Scientist: The target is a DUF1330 domain-containing protein from Actinomycetota: MATLVVLSTPRVGEEEALQTYVQQVMPLLVGAGGTVVKRVGITDVVAGSPGPGFVFVMDFEKVTTIQDVFRSPAYAALIPVRDRGFERMEILITEDLPSTGG

The starting nanobody, numbered sequentially along its chain, is: EVQLAESGGGLVEPGGSLRLSCAASGRGIGLRTLGWGRQAPGKQRELVATITSLGVAQYVDSVKGRFTISRDNAKNTVYLQMNSLKPEDTAVYYCNAVKYSFFYPPEESWGQGTQVTVSS

Predicted starting complex, target first:
């Protein structure tokens, strides 16, 4: 199991670019078998400096599945609109830590 | 409100071809991801092809190389060209539209369906 975690800060005044990015990246992620787990806004920072923004979480079968989406030409074409729509974007590919059972 | 109207289904022999059309309308339809799903008897409905508003197409493995999705943004119409049809492609085919948004869950709409039957 693999999990995509995105921390983002929308850029003020660039709502059209933000919506364009979301409209185009979500079908790539869902089409690769991704399932949305959580979509939350940050209200308070207890420690650290993540900045204001949002956390988006999506589950996938494998780490390589997520890597392939973000390495694809279709995703590469979205990077300019991503960078226009978001002041900050941290895209994290993670895998489950070991557990005692399933 | 989104409205989706499919056409082009029918009976065809194995190895044959059909072209499905879906007329789409509604607020913001040109920005939505359009697609086709199908439901065979006794099976769950599955998406088989999608195409974004920028023209990026995706397919499930079982139809890659045989089906081609395309869209005409001026007419708000999505097409599914189905070649090399097999009996296992027999299903009701549904047009699909999805709006993805940053703050809200996706909004999904389906058409009423058009029957495709592949048999000799």

Colleague: All structures and outcomes here are computed, and none is confirmed by experiment.

Scientist: The binder's Leu54, in CDR2, rests against target Gln24, and its Pro105, in CDR3, grazes target Arg39. What's the likely effect of Leu54→Phe + Pro105→Glu?

Colleague: A predicted gain in binding, so this becomes the baseline. The larger ring spans target Thr20, Gln24 and Leu78, while the glutamate forms a salt bridge with Arg39. Either could help, though binder Phe102 also shifts its contacts.

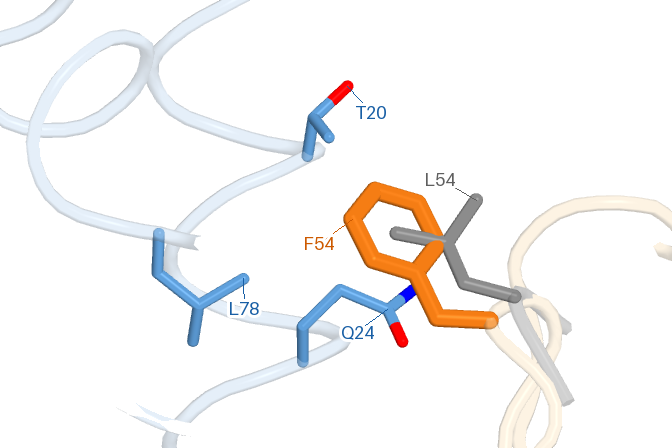
Leu54→Phe near target Thr20, Gln24 and Leu78, with the old side chain gray, the new one orange and target residues blue. In every panel, a dashed line is a polar contact in that particular model; a bond that most other predictions lack is treated as absent in the text.

Scientist: Besides that ring, the binder has Val56 against target Leu28. How should Phe54→Leu + Val56→Thr rank?

Colleague: Level with the baseline in the predictions, so neither is kept. Leucine retains only Gln24, and threonine hardly reaches Leu28. The ring's extra reach seems dispensable.

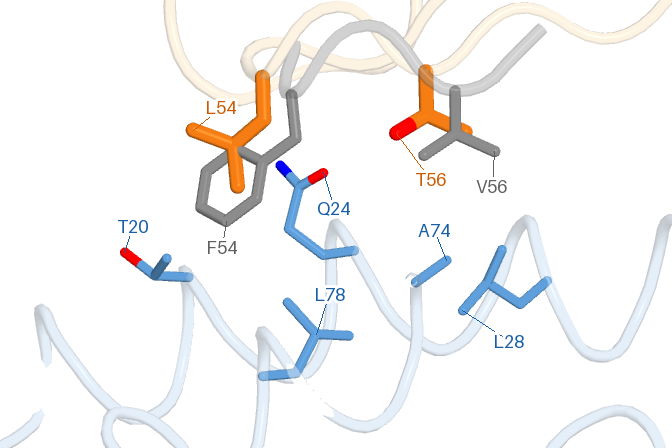
Phe54→Leu + Val56→Thr with target Thr20, Gln24, Leu28, Ala74 and Leu78.

Scientist: In CDR3, Tyr100 lies against target Met26 and Pro27, its backbone hydrogen-bonded to Gln23. Binder Ser101 brushes target Val22, Arg39 and Phe56. Is Tyr100→Leu + Ser101→Lys a poorer binder?

Colleague: Yes, it is predicted to be far poorer, with no reliable placement on the target. Losing the ring may hurt, as may a positive charge near Arg39.

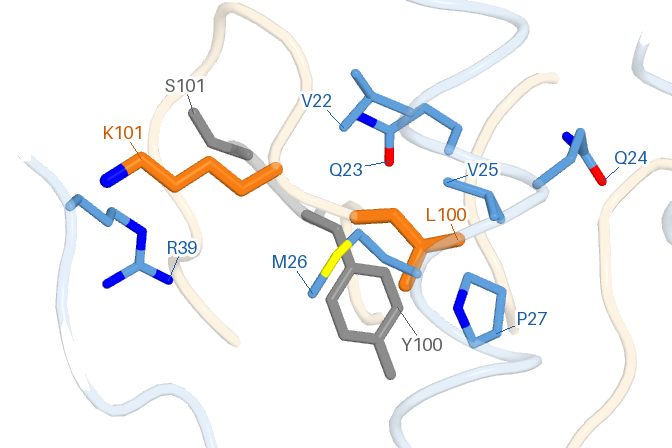
Tyr100→Leu + Ser101→Lys laid onto the earlier pose, with target Val22, Gln23, Met26, Pro27 and Arg39.

Scientist: What's the expected outcome of Tyr100→Met alone, at that same spot on target Gln23, Met26 and Pro27?

Colleague: Binding is likely much impaired, and the docking is uncertain. Methionine is hydrophobic but flexible, so I infer that this helical surface prefers tyrosine's broad, rigid ring.

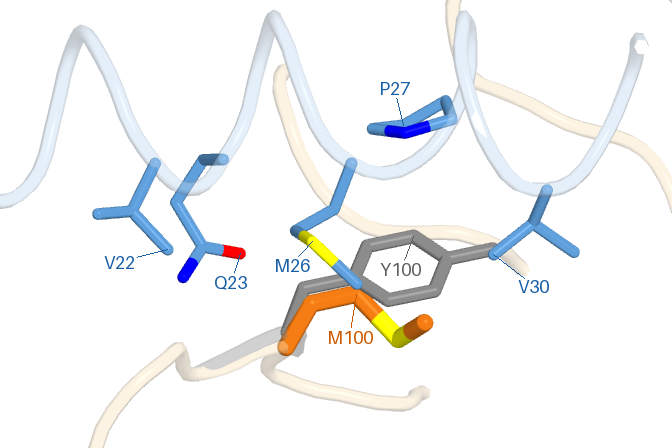
Tyr100→Met with target Gln23, Met26 and Pro27.

Scientist: Binder Phe54 covers target Thr20, Gln24 and Leu78, and Pro106 skims target Arg39. Is Phe54→Ile + Pro106→Asp stronger, weaker or unchanged?

Colleague: Unchanged in the model, so the baseline stands. Isoleucine keeps only Gln24, while aspartate pairs with Arg39, and binder Thr33 and Val98 gain hydrogen bonds to target Gln23. Gains and losses may cancel.

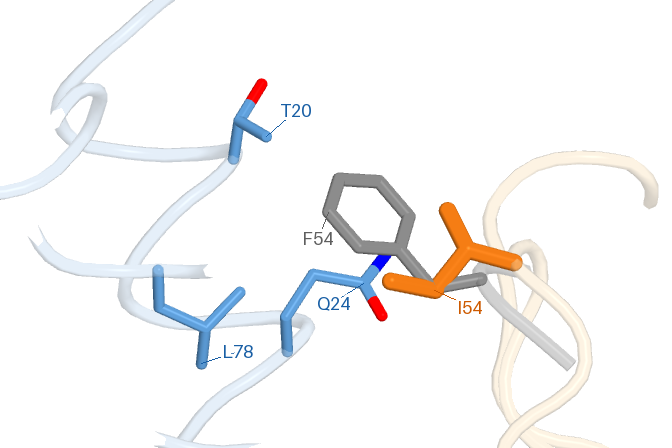
Phe54→Ile with target Thr20, Gln24 and Leu78.

Scientist: Thr33, in CDR1, lightly touches target Gln23 and Pro27. What's the likely effect of Thr33→Tyr?

Colleague: A large predicted loss, leaving no trustworthy complex. There is probably too little room for a ring so close to the target helix.

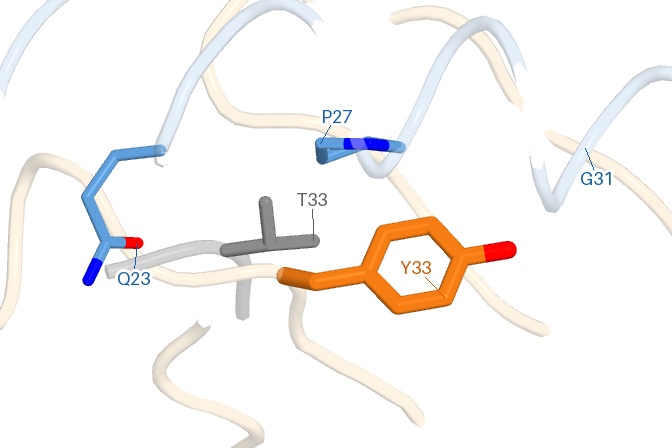
Thr33→Tyr with target Gln23, Pro27 and Gly31.

Scientist: Binder Tyr100 sits on target Gln23, Met26 and Pro27, and Phe103 meets the target's own Phe54. Where does Tyr100→Arg + Phe103→Gln rank?

Colleague: Far below the baseline as modelled, without a dependable binding position. Polar side chains replace rings on largely hydrophobic surfaces, which plausibly hurts, but their shares can't be separated.

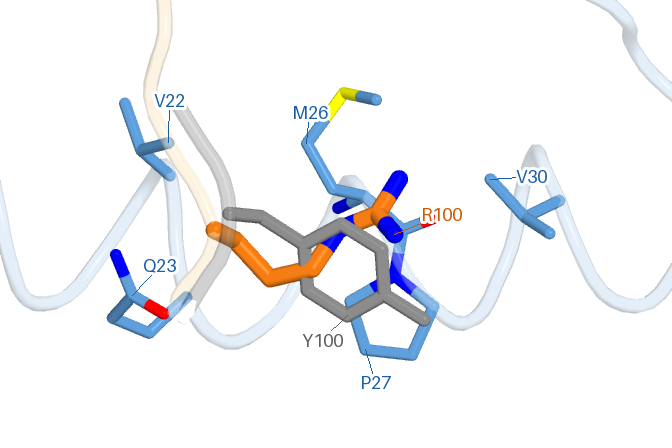
Tyr100→Arg laid onto the earlier pose, with target Gln23, Met26 and Pro27.

Scientist: Binder Val56 contacts target Leu28, and Glu105 pairs with target Arg39. Does Val56→Ile + Glu105→Pro bind more poorly?

Colleague: Yes, according to the prediction. Isoleucine meets target Ala74 instead, and proline gives up the salt bridge. The lost charge, proline's rigidity or the bulkier isoleucine could be responsible.

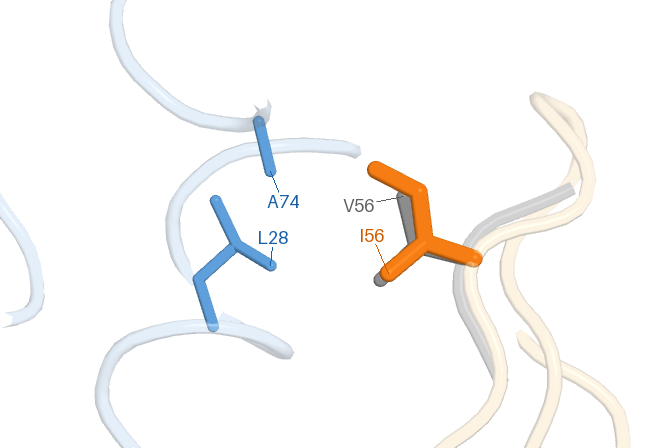
Val56→Ile with target Leu28 and Ala74.

Scientist: Lys99, in CDR3, only grazes target Gln23. What should we expect from Lys99→Leu?

Colleague: Likely improved binding, and it joins the baseline. Leucine itself just brushes target Gln19 and Gln23, but Thr33 and the backbone of Leu31 in the binder gain hydrogen bonds to Gln23, and binder Gln58 meets target Gly31. Removing a flexible, charged side chain may let the loops settle against the helix.

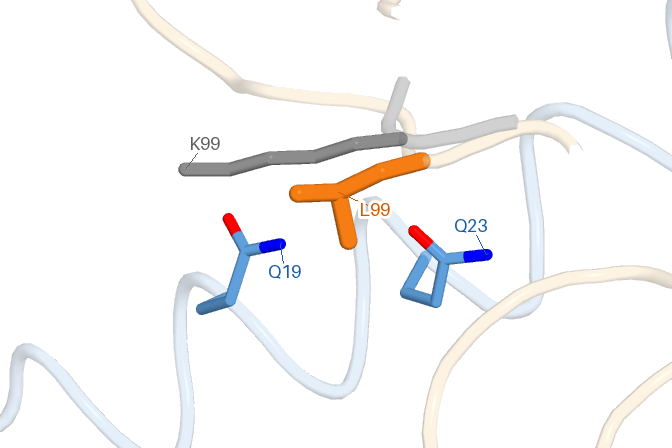
Lys99→Leu with target Gln19 and Gln23.

Scientist: Binder Val98 makes a backbone hydrogen bond to target Gln23, and Phe102 nestles among target Pro10, Leu18, Val22, Phe54 and Phe86. Is Val98→Pro + Phe102→Tyr stronger, weaker or the same?

Colleague: Much weaker by prediction, and its placement is unclear. Proline constrains the backbone and lacks an amide hydrogen, while tyrosine brings a hydroxyl into a greasy pocket. Either might be enough.

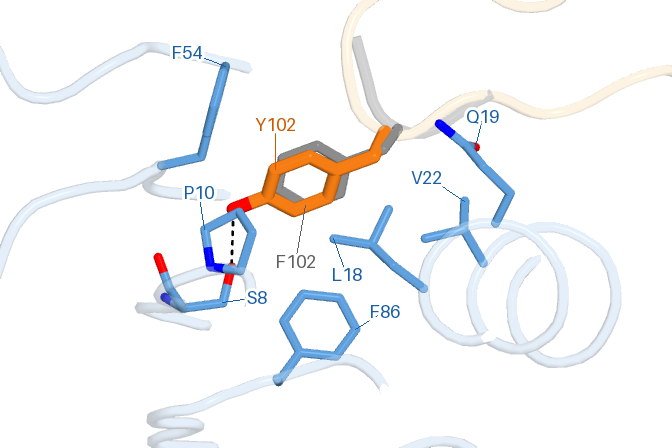
Phe102→Tyr with target Pro10, Leu18, Val22, Phe54 and Phe86.

Scientist: Binder Glu105 still has its salt bridge to target Arg39. What's the likely effect of Glu105→Leu?

Colleague: No real predicted change, so glutamate stays. Leucine hardly contacts Arg39, but the backbone of binder Phe102 gains a hydrogen bond to it, perhaps compensating. The salt bridge looks optional.

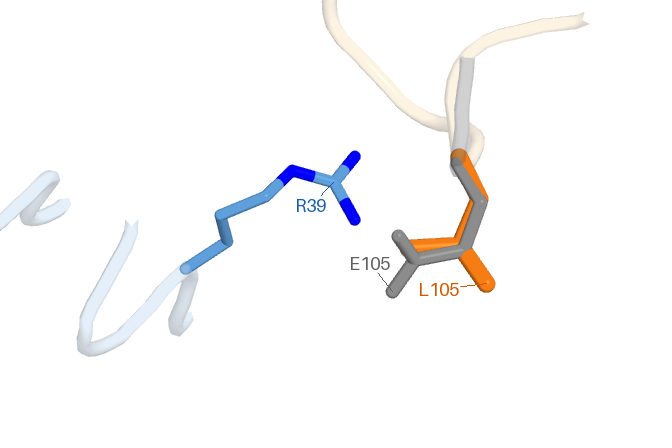
Glu105→Leu with target Arg39.

Scientist: Binder Val56 now contacts target Leu28 and Ala74. Tyr100 covers target Gln23, Met26 and Pro27, with backbone bonds to Gln19 and Gln23. How does Val56→Tyr + Tyr100→Thr rank?

Colleague: Far below the baseline in the model, with no convincing arrangement. Threonine is probably too short to replace the ring, echoing the earlier steps there, so this says little about tyrosine at 56.

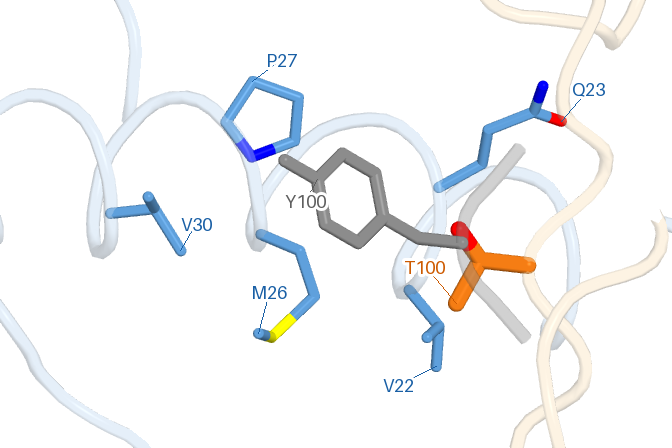
Tyr100→Thr with target Gln23, Met26 and Pro27.

Scientist: Binder Ser101 skims target Gln19 and Val22, and Phe103 leans on target Phe54. Is Ser101→Tyr + Phe103→Tyr a poorer binder?

Colleague: No, it is predicted to be better, and both mutations carry forward. Each tyrosine keeps its predecessor's partners, and binder Leu99 now presses against target Gln23. The loop may be seated better, though the contacts explain little.

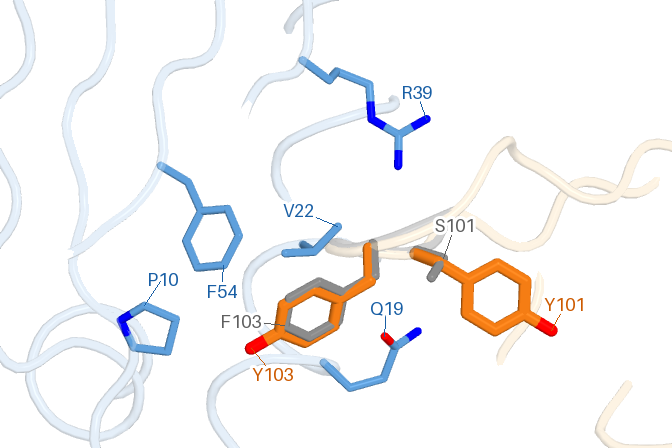
Ser101→Tyr + Phe103→Tyr with target Pro10, Gln19, Val22, Arg39 and Phe54.

Scientist: In CDR2, Thr52 and Ser53 both hydrogen-bond to target Gln24, and Thr52 also touches Pro27. What's expected for Thr52→Gln + Ser53→Ala?

Colleague: Likely much impaired binding. Glutamine bonds to the backbone of Gln24 and still meets Pro27, but alanine makes no lasting contact. Binder Phe54 and Val56 lose target Leu78 and Ala74, respectively. Short hydroxyl side chains may hold this loop at the proper distance.

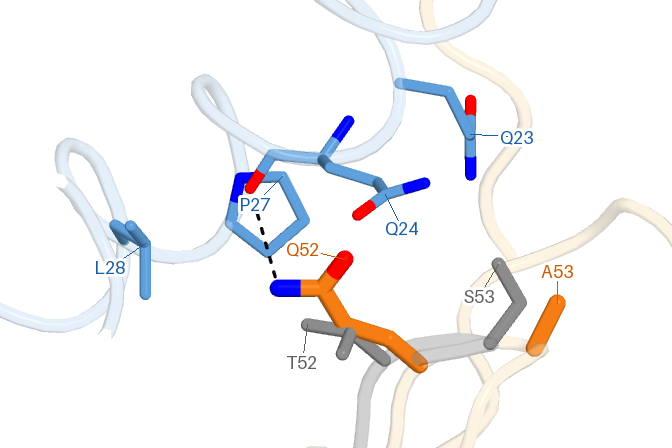
Thr52→Gln + Ser53→Ala with target Gln23, Gln24, Pro27 and Leu28.

Scientist: Binder Tyr103 rests on target Phe54. Is Tyr103→Phe stronger, weaker or unchanged?

Colleague: Much weaker in the prediction, so tyrosine stays. Phenylalanine still meets target Phe54, and the contacts don't account for the drop. This step does isolate the hydroxyl, which appears important, at least with Tyr101 present.

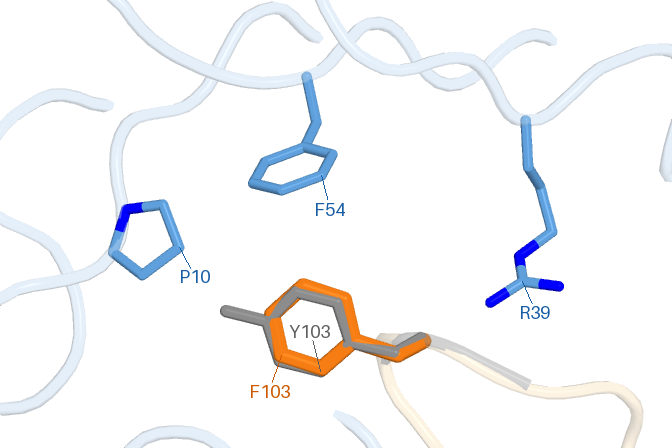
Tyr103→Phe with target Pro10, Arg39 and Phe54.

Scientist: Binder Tyr101 brushes target Gln19 and Val22, while the backbone of Tyr104 hydrogen-bonds to target Arg39. What's the likely effect of Tyr101→Ile + Tyr104→Arg?

Colleague: A predicted loss, so neither is kept. Isoleucine makes only light contacts, and the bond from 104 disappears. Binder Leu99 loosens from target Gln23, and Tyr100 loses its bond to target Gln19. Repulsion between the arginines could contribute, as could losing either ring.

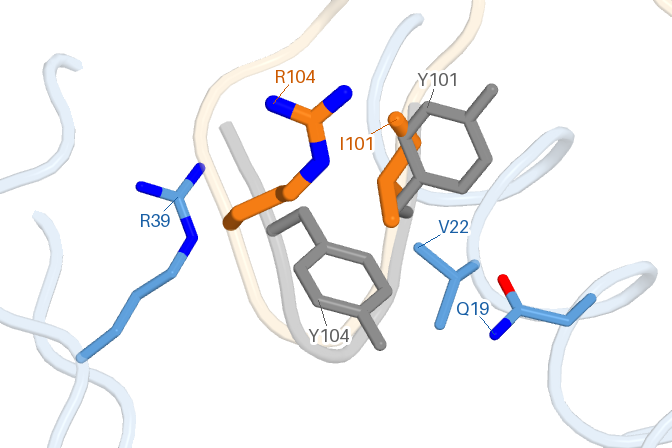
Tyr101→Ile + Tyr104→Arg with target Gln19, Val22 and Arg39.

Scientist: Binder Thr33 hydrogen-bonds to target Gln23 and touches Pro27, while Tyr100 holds target Gln19, Gln23, Met26 and Pro27. How should Thr33→Gln + Tyr100→Met rank?

Colleague: Far below the baseline as computed, with no credible docking. Methionine at 100 already fares badly alone, so any added cost from glutamine is unknown.

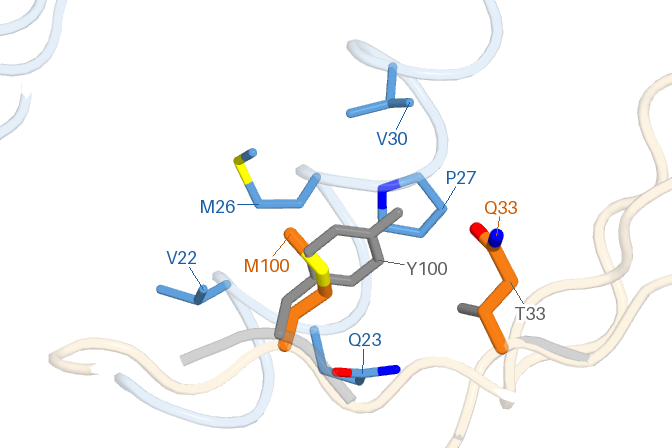
Thr33→Gln + Tyr100→Met laid onto the earlier pose, with target Gln23, Met26 and Pro27.

Scientist: Which design is best overall?

Colleague: The one carrying Leu54→Phe + Lys99→Leu + Ser101→Tyr + Phe103→Tyr + Pro105→Glu. It is predicted to bind far better than the start, with a confidently modelled interface: EVQLAESGGGLVEPGGSLRLSCAASGRGIGLRTLGWGRQAPGKQRELVATITSFGVAQYVDSVKGRFTISRDNAKNTVYLQMNSLKPEDTAVYYCNAVLYYFYYEPEESWGQGTQVTVSS

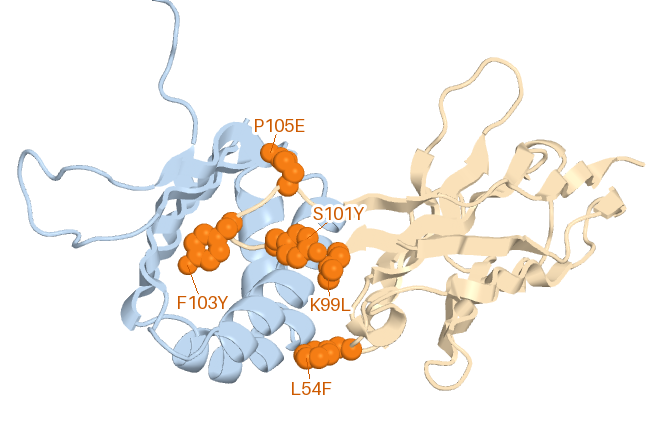
The final complex, with the target pale blue, the binder pale orange and side chains that differ from the start as orange spheres.

Scientist: So what does this target want from a binder?

Colleague: The predictions favor a close fit along the target helix bearing Gln23, Gln24 and Pro27. On the binder, that means small hydroxyl side chains at 33, 52 and 53, leucine over lysine at 99, and tyrosine at 100. They also favor phenylalanine at 102 in the hydrophobic pocket and tyrosine at 103 against target Phe54, though the evidence for 52, 53 and 102 comes from paired mutations.

Binder position 54 appears to accept several hydrophobic side chains, and 105 tolerates leucine as well as glutamate. The predictions argue against replacing Tyr100, putting a ring at 33 or removing the hydroxyl at 103. More tentatively, they disfavor proline at 98 and positive charges near target Arg39.